# Fitting a nanobody to an ArsR family regulator

A phenylalanine on one of the target's helices is the landmark of this binding site, with side chains from both the loops and the framework of a nanobody (VHH) gathered around it. The target is a bacterial ArsR family transcriptional regulator, or possibly one domain of it. All structures and binding changes here are computed predictions, not observations.

Target sequence: MYTGTTSKPVNTEKMQRAIFVLETLSDANSKQVLETIKGHRSTTFFELMIYTGINSEELEVLLDKLCDTGAIIQEEVGWHSRFSVDEKRLSALAACAKALARGARF

Starting nanobody: QVQLQESGGGLVQAGGSLRLSCAASGSVRRINSAGWYRQAPGKEREFVAGIVSDGVTNYADSVKGRFTISRDNAKNTVYLQMNSLKPEDTAVYYCAVEALLEDAPTDDEDNYYLYWGQGTQVTVSS

This is the structural model for those sequences.
Amino acid sequence: MYTGTTSKPVNTEKMQRAIFVLETLSDANSKQVLETIKGHRSTTFFELMIYTGINSEELEVLLDKLCDTGAIIQEEVGWHSRFSVDEKRLSALAACAKALARGARF
Amino acid sequence: QVQLQESGGGLVQAGGSLRLSCAASGSVRRINSAGWYRQAPGKEREFVAGIVSDGVTNYADSVKGRFTISRDNAKNTVYLQMNSLKPEDTAVYYCAVEALLEDAPTDDEDNYYLYWGQGTQVTVSS
Repeated sequence: MYTGTTSKPVNTEKMQRAIFVLETLSDANSKQVLETIKGHRSTTFFELMIYTGINSEELEVLLDKLCDTGAIIQEEVGWHSRFSVDEKRLSALAACAKALARGARF
Repeated sequence: QVQLQESGGGLVQAGGSLRLSCAASGSVRRINSAGWYRQAPGKEREFVAGIVSDGVTNYADSVKGRFTISRDNAKNTVYLQMNSLKPEDTAVYYCAVEALLEDAPTDDEDNYYLYWGQGTQVTVSS
């Protein structure tokens, strides 16, 4: 059965969000940061610099993106932040990214 | 508050050794993590070595096998042993320390402050 086509704006916004999540979670440095935070339950920015060796400018960008996806939680403790993984949110994001990747045959 | 005093820098011939020290003084209850960074003229500050509170160490690839980071918690001091020095190691070396202050509230055990030293010059002549 042929169907018409659909080009609704809502689908475009969901696709752009899903692509952002996929790109962020597929990045090698982002994966390293995620695994580091997960393995230590929570970490400070400075601990992440030491564990990963990623420079501060790049690490800030990676953490901002990871927070934007919802994969990590930033908590303010005194003058600095601590980072932890939202396991349920990360699992949901990974499932959505996997479904998108399968649907995008080309 | 907390003061970081770096020492041990200087001029050394290629192949030589230096040991940098970073002593934290003042109202320090404990050191969480510490690291050494360096900056050569006209370049960005780069990571050299770090030690986290759980004892895990990490090193920049350019110094692995030559540099060793350690600490003495009783003295609140962090060390960088630098062996087999090369002219490329010439830089100002900065200590960085995360510390919990003695007057930190008891319900705020993770309220660390990050402190940087003023830097110590290391010059390696060929």

Numbering runs sequentially along each chain, without an antibody scheme. The phenylalanine is target F46, and it initially meets binder S33, Y37, A96, E98 and L114. The binder's CDR2 lies against target E47, I50 and Y51, while its CDR3 reaches target T44, W79 and H80. Each round edits the binder and compares the result with the current lead, the best design so far.

## Round 1: P105V

Binder P105, in CDR3, has no lasting contact with the target and is changed to valine. Predicted binding strength seems level with the current lead, here the starting design.

Valine finds no partner either. Elsewhere, binder D110 gains contact with target V77, and binder N58 stops packing against target I50. The edit is dropped.

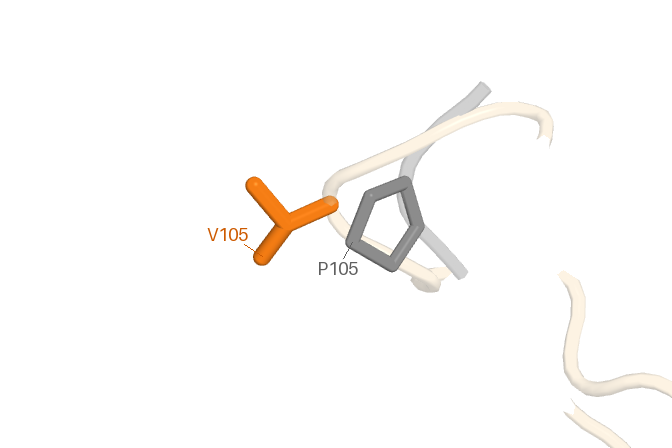
P105V, with the old binder laid onto the new pose and the old side chain gray, the new one orange; target residues, blue in these close-ups, are too distant to draw. Here and below, any dashes link polar atoms that lie close in one sampled model; a bond that most other predictions lack is treated as absent in the text.

## Round 2: A99P and L114P

Both edits are in CDR3, where A99 has no steady target contact and L114 rests against target F46. The predicted binding verdict for the pair: improved.

P114 keeps the F46 contact, P99 makes none, and binder L101 now reaches target H80. Proline restricts backbone rotation, so the pair may hold the loop in a shape that suits the target. We cannot divide the credit, and both edits enter the current lead.

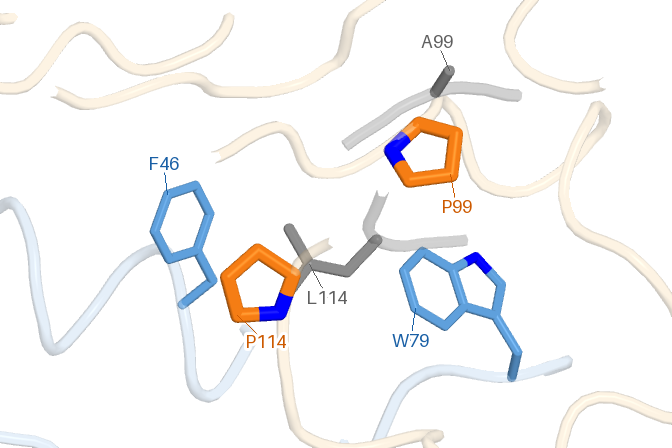
A99P and L114P, with target F46 and W79.

## Round 3: P105V

The valine edit returns on the new background, where binder P105 just grazes target W79. The computed verdict on P105V is unchanged binding.

V105 again has no lasting contact, which suggests that the proline's light touch contributes little. P105 stays.

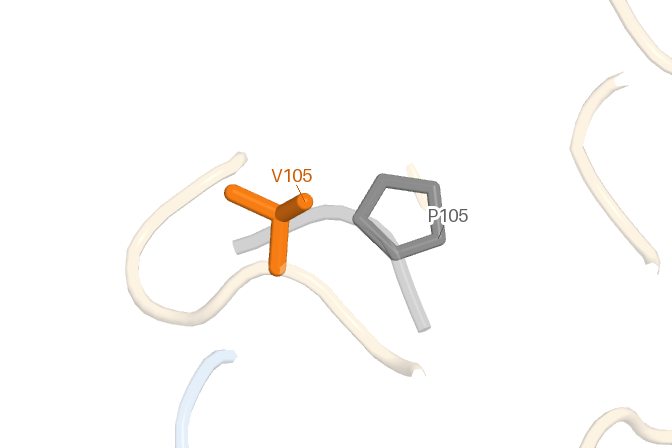
P105V, with the old binder laid onto the new pose and no target residue near enough to draw.

## Round 4: N111D

Binder N111 in CDR3 brushes target W79, and aspartate gives it a negative charge at nearly the same size. According to the structural model, N111D leaves binding essentially unaffected.

D111 has no steady partner. Binder P105 settles against W79, while binder D54 loses its hydrogen bond to target Y51. These shifts may offset each other, and the edit is not kept.

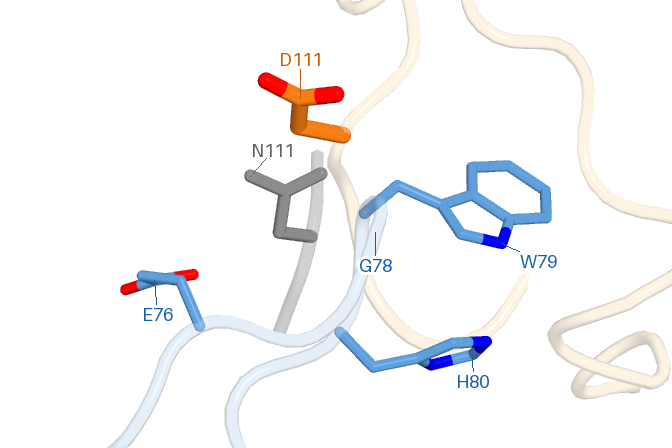
N111D, with target E76, G78, W79 and H80.

## Round 5: L100M

Binder L100, another CDR3 residue without a stable target contact, becomes methionine. In terms of predicted binding, L100M puts the binder on par with the current lead.

Methionine does not engage the target either, so exchanging these hydrophobic side chains probably matters little. L100 remains.

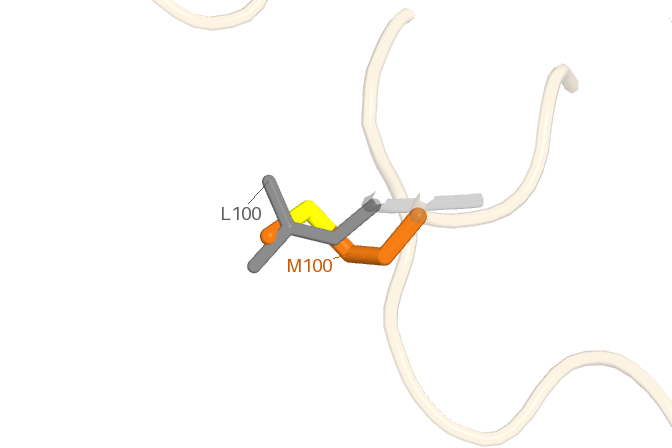
L100M, with no target residue close enough to draw.

## Round 6: E98L and P114Q

In CDR3, binder E98 hydrogen-bonds to target T44 and packs against T44 and F46, although it lies near the like charge of target E47. Binder P114 also touches F46. Predicted binding strength for the double variant seems far lower than for the current lead.

L98 and Q114 both still touch F46, but the T44 contacts disappear. So do the hydrogen bond from binder N32 to target E47, the packing of binder Y37 on F46, and that of binder N58 on target I50. Losing a polar anchor or the proline's rigidity could each be responsible. Neither edit is kept.

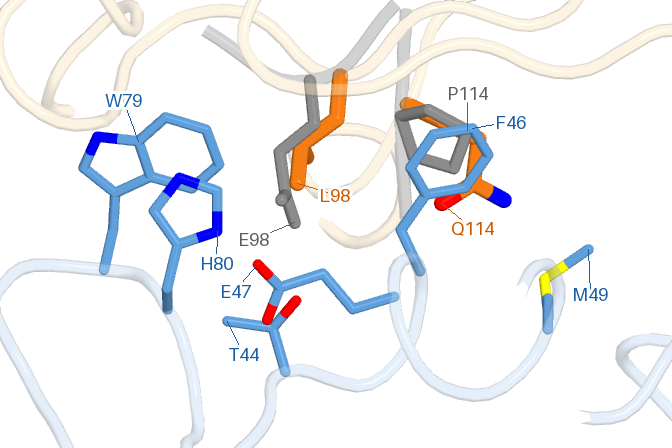
E98L and P114Q, with target T44, F46, E47, M49, W79 and H80.

## Round 7: S33A and G35H

In CDR1, binder S33 lies against target F46, and G35 only skims it. The computed binding verdict for these edits: steady.

A33 retains the contact. H35 hydrogen-bonds to the F46 backbone and packs against target F46, M49 and I50. Binder D54 and P105 also gain packing, on target Y51 and W79 respectively. However, binder Y37 loses F46 and M49, and binder F47 loses I50. The histidine appears to take over surface that the framework already covers, so new contacts need not mean a net gain. The current lead stands.

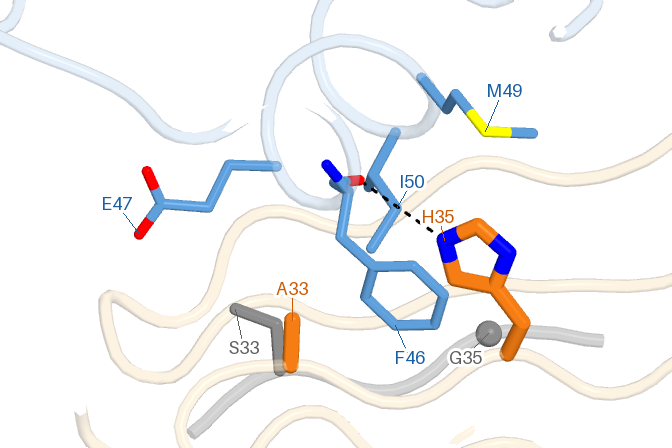
S33A and G35H, with target F46, E47, M49 and I50.

## Round 8: G50P

Binder G50 in CDR2, in marginal contact with target I50, becomes proline. The predicted verdict on G50P is greatly reduced binding.

The variant has no reliable modelled pose, so we cannot read its contacts. Proline adds bulk and removes a backbone hydrogen-bond donor, either of which might disturb the fit. Glycine stays.

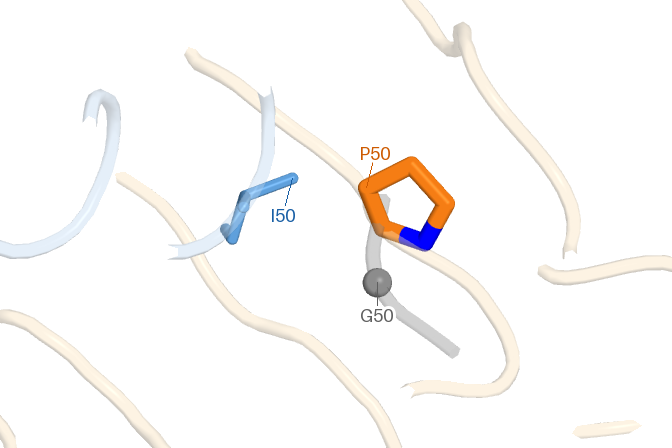
G50P, with target I50.

## Round 9: N58Y and E98L

Binder N58 in CDR2 hydrogen-bonds to the backbone of target I50 and Y51 and packs against I50. Binder E98 holds target T44 and touches F46. According to the structural model, this pair of edits sharply decreases binding.

Y58 packs against I50 and Y51 without the backbone bonds, while L98 touches target F46 and W79 but releases T44. Binder N32 and V52 lose target E47, and binder D54 loses its bond to Y51. Greasy contacts apparently fail to replace the polar ones, though the effect of N58Y alone is unknown. Both edits are discarded.

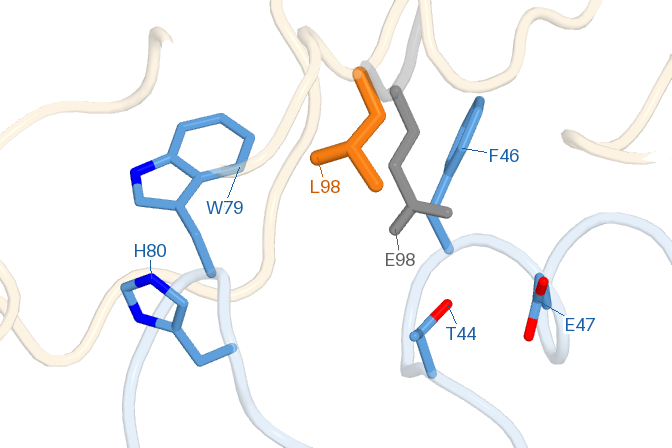
E98L, with target T44, F46, E47, W79 and H80.

## Round 10: E98I

Now binder E98, with its contacts to target T44 and F46, is changed alone. In terms of predicted binding, E98I makes the binder far inferior to the current lead.

I98 retains only F46. The bonds from binder N32 to target E47 and from binder D54 to target Y51 vanish, as does binder N58's packing on target I50. Every hydrophobic replacement at 98 has lost both the T44 and N32 hydrogen bonds. We can infer that glutamate helps seat the wider interface, and that this outweighs any repulsion from E47. E98 is retained.

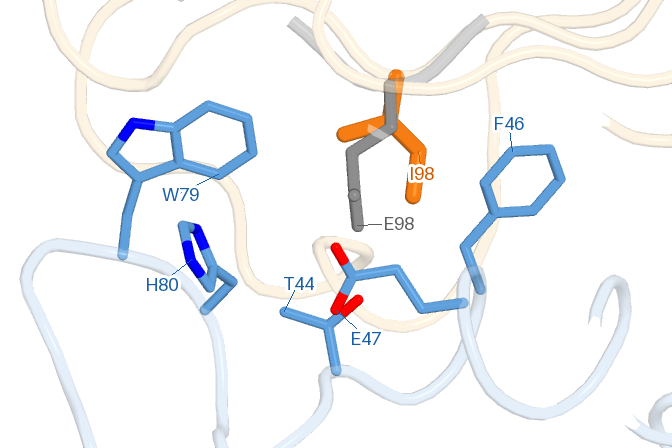
E98I, with target T44, F46, E47, W79 and H80.

## Round 11: Y113P

In the current lead, Y113 of CDR3 makes only glancing contact with target F45. Predicted binding strength for the Y113P variant seems higher than for that lead.

P113 packs against target W79, although binder Y37 loses packing on target F46 and binder N58 on target I50. A proline ring sits well against an aromatic face, and next to P114 it may further stiffen the loop. Y113P is carried forward.

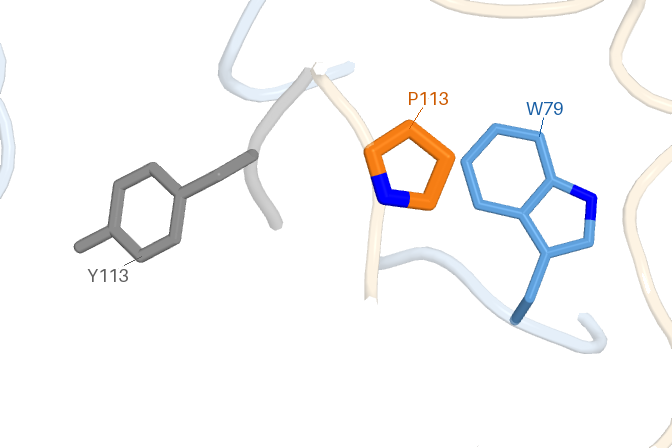
Y113P, with the old binder laid onto the new pose, beside target W79.

## Round 12: E109D

Binder E109 in CDR3 has no persistent target contact, and aspartate shortens it while preserving the charge. The predicted binding verdict for E109D: steady.

D109 also stays unengaged, so side-chain length probably matters little here. The edit is left out.

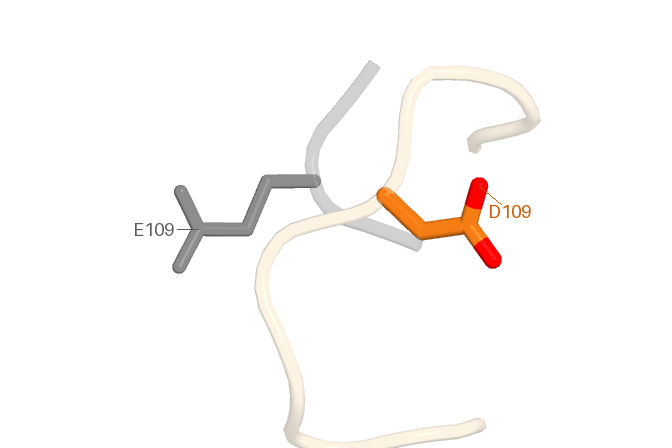
E109D, with no target residue within drawing range.

## Round 13: G50Q

Binder G50, just touching target I50, now becomes glutamine. The computed verdict on G50Q is much weaker binding.

Again no dependable pose emerges. Glutamine lacks proline's backbone constraint, so lack of room is the simpler explanation for both results. The current lead keeps its glycine.

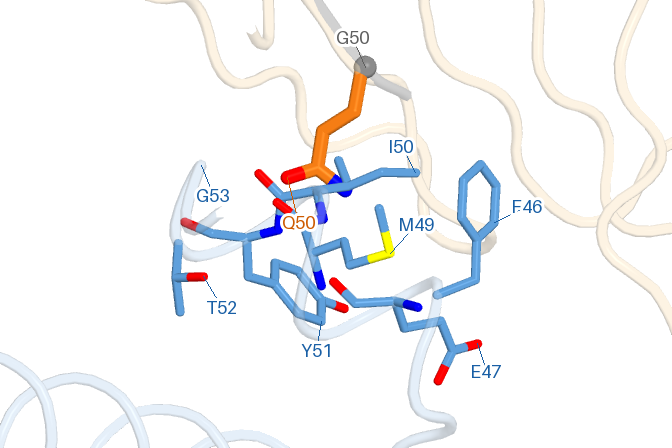
The G50Q variant laid onto the earlier design's pose, with target F46, E47, M49, I50, Y51, T52 and G53.

## Round 14: S33A

Binder S33, resting on target F46, becomes alanine, this time with no companion edit. According to the structural model, S33A increases binding.

A33 still packs against F46, and binder D54 adds packing on target Y51. A methyl group plausibly suits the aromatic ring better than a hydroxyl with no bond to the target. In round 7, G35H may have masked the benefit, though that background also lacked Y113P. S33A joins the current lead.

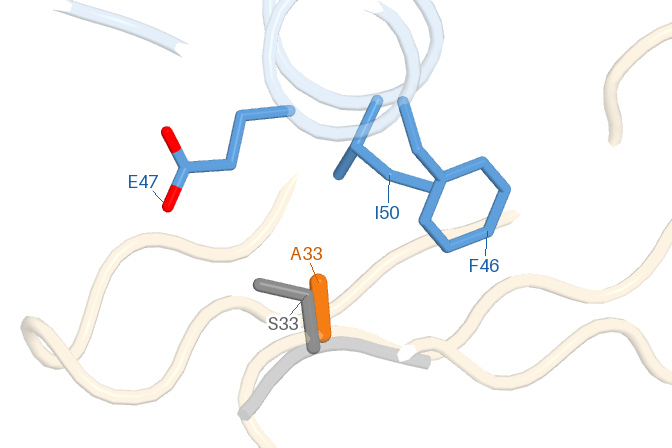
S33A, with target F46, E47 and I50.

## Round 15: A33Y and Y112N

Binder A33 in CDR1 touches target F46, and Y112 in CDR3 lies against target W79. In terms of predicted binding, these edits make the binder inferior to the current lead.

Y33 spreads over target F46, M49 and I50, and N112 still meets W79. Their neighbors rearrange: binder F47 gains target M49 but loses G53, binder Y37 loses M49, and binder N58 regains packing on I50 but loses its bond to the target Y51 backbone. Crowding at 33 or the missing aromatic ring at 112 could explain the decline. Neither edit is kept.

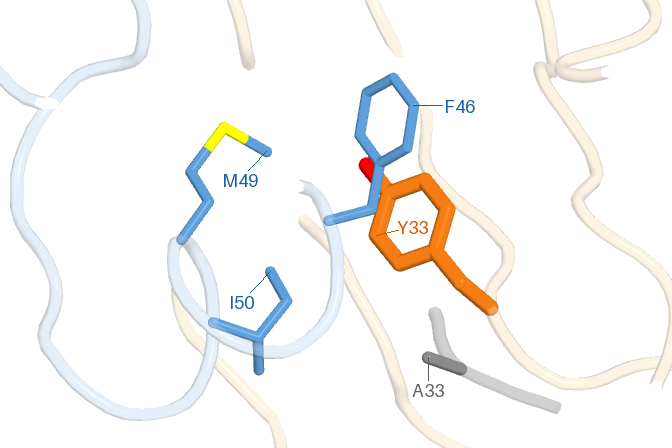
A33Y, with target F46, M49 and I50.

## Round 16: G50L

Binder G50, at the edge of target I50, becomes hydrophobic leucine. Predicted binding strength for G50L seems far lower than for the current lead.

No trustworthy pose is found. Cyclic, polar and hydrophobic replacements have now fared alike, suggesting that the position needs glycine's small size or its backbone freedom. The edit is dropped.

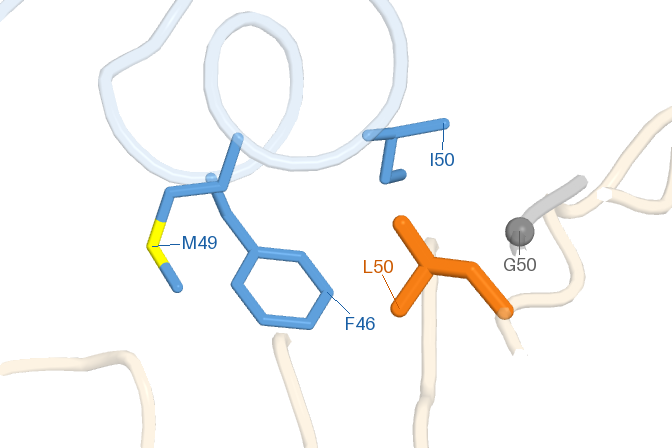
G50L, with target F46, M49 and I50.

## The resulting design

The best design is the one from round 14, carrying S33A, A99P, Y113P and L114P. It is predicted to bind far better than the start, and its interface is modelled with confidence.

Final sequence: QVQLQESGGGLVQAGGSLRLSCAASGSVRRINAAGWYRQAPGKEREFVAGIVSDGVTNYADSVKGRFTISRDNAKNTVYLQMNSLKPEDTAVYYCAVEPLLEDAPTDDEDNYPPYWGQGTQVTVSS

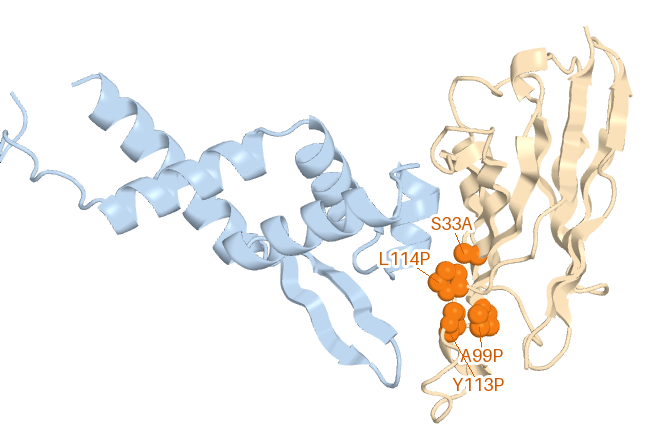
The whole final complex, with the target pale blue, the binder pale orange and side chains that differ from the start as orange spheres.

## What this target wants

The predictions favor close, mostly nonpolar packing around target F46, supplied by binder A33, Y37, A96 and P114. At 33, alanine is preferred to serine. Along the same target helix, binder Y37 covers M49, binder F47 and V52 cover I50, and binder V52 and V56 meet Y51.

Polar side chains appear to position this packing. The best supported is binder E98, bonded to target T44. The favored design also keeps binder N32 bonded to target E47, binder D54 to target Y51, and binder N58 to the backbone of target I50 and Y51. In CDR3, the predictions favor proline at 113 against target W79, alongside binder A104 and Y112, and the proline pair at 99 and 114.

The clearest things to avoid are replacing binder G50 with a larger residue and trading binder E98 for a hydrophobic one. Large rings at binder 33 or 35 bring no predicted gain in the combinations tried, nor do the edits at the peripheral binder positions 100, 105, 109 and 111.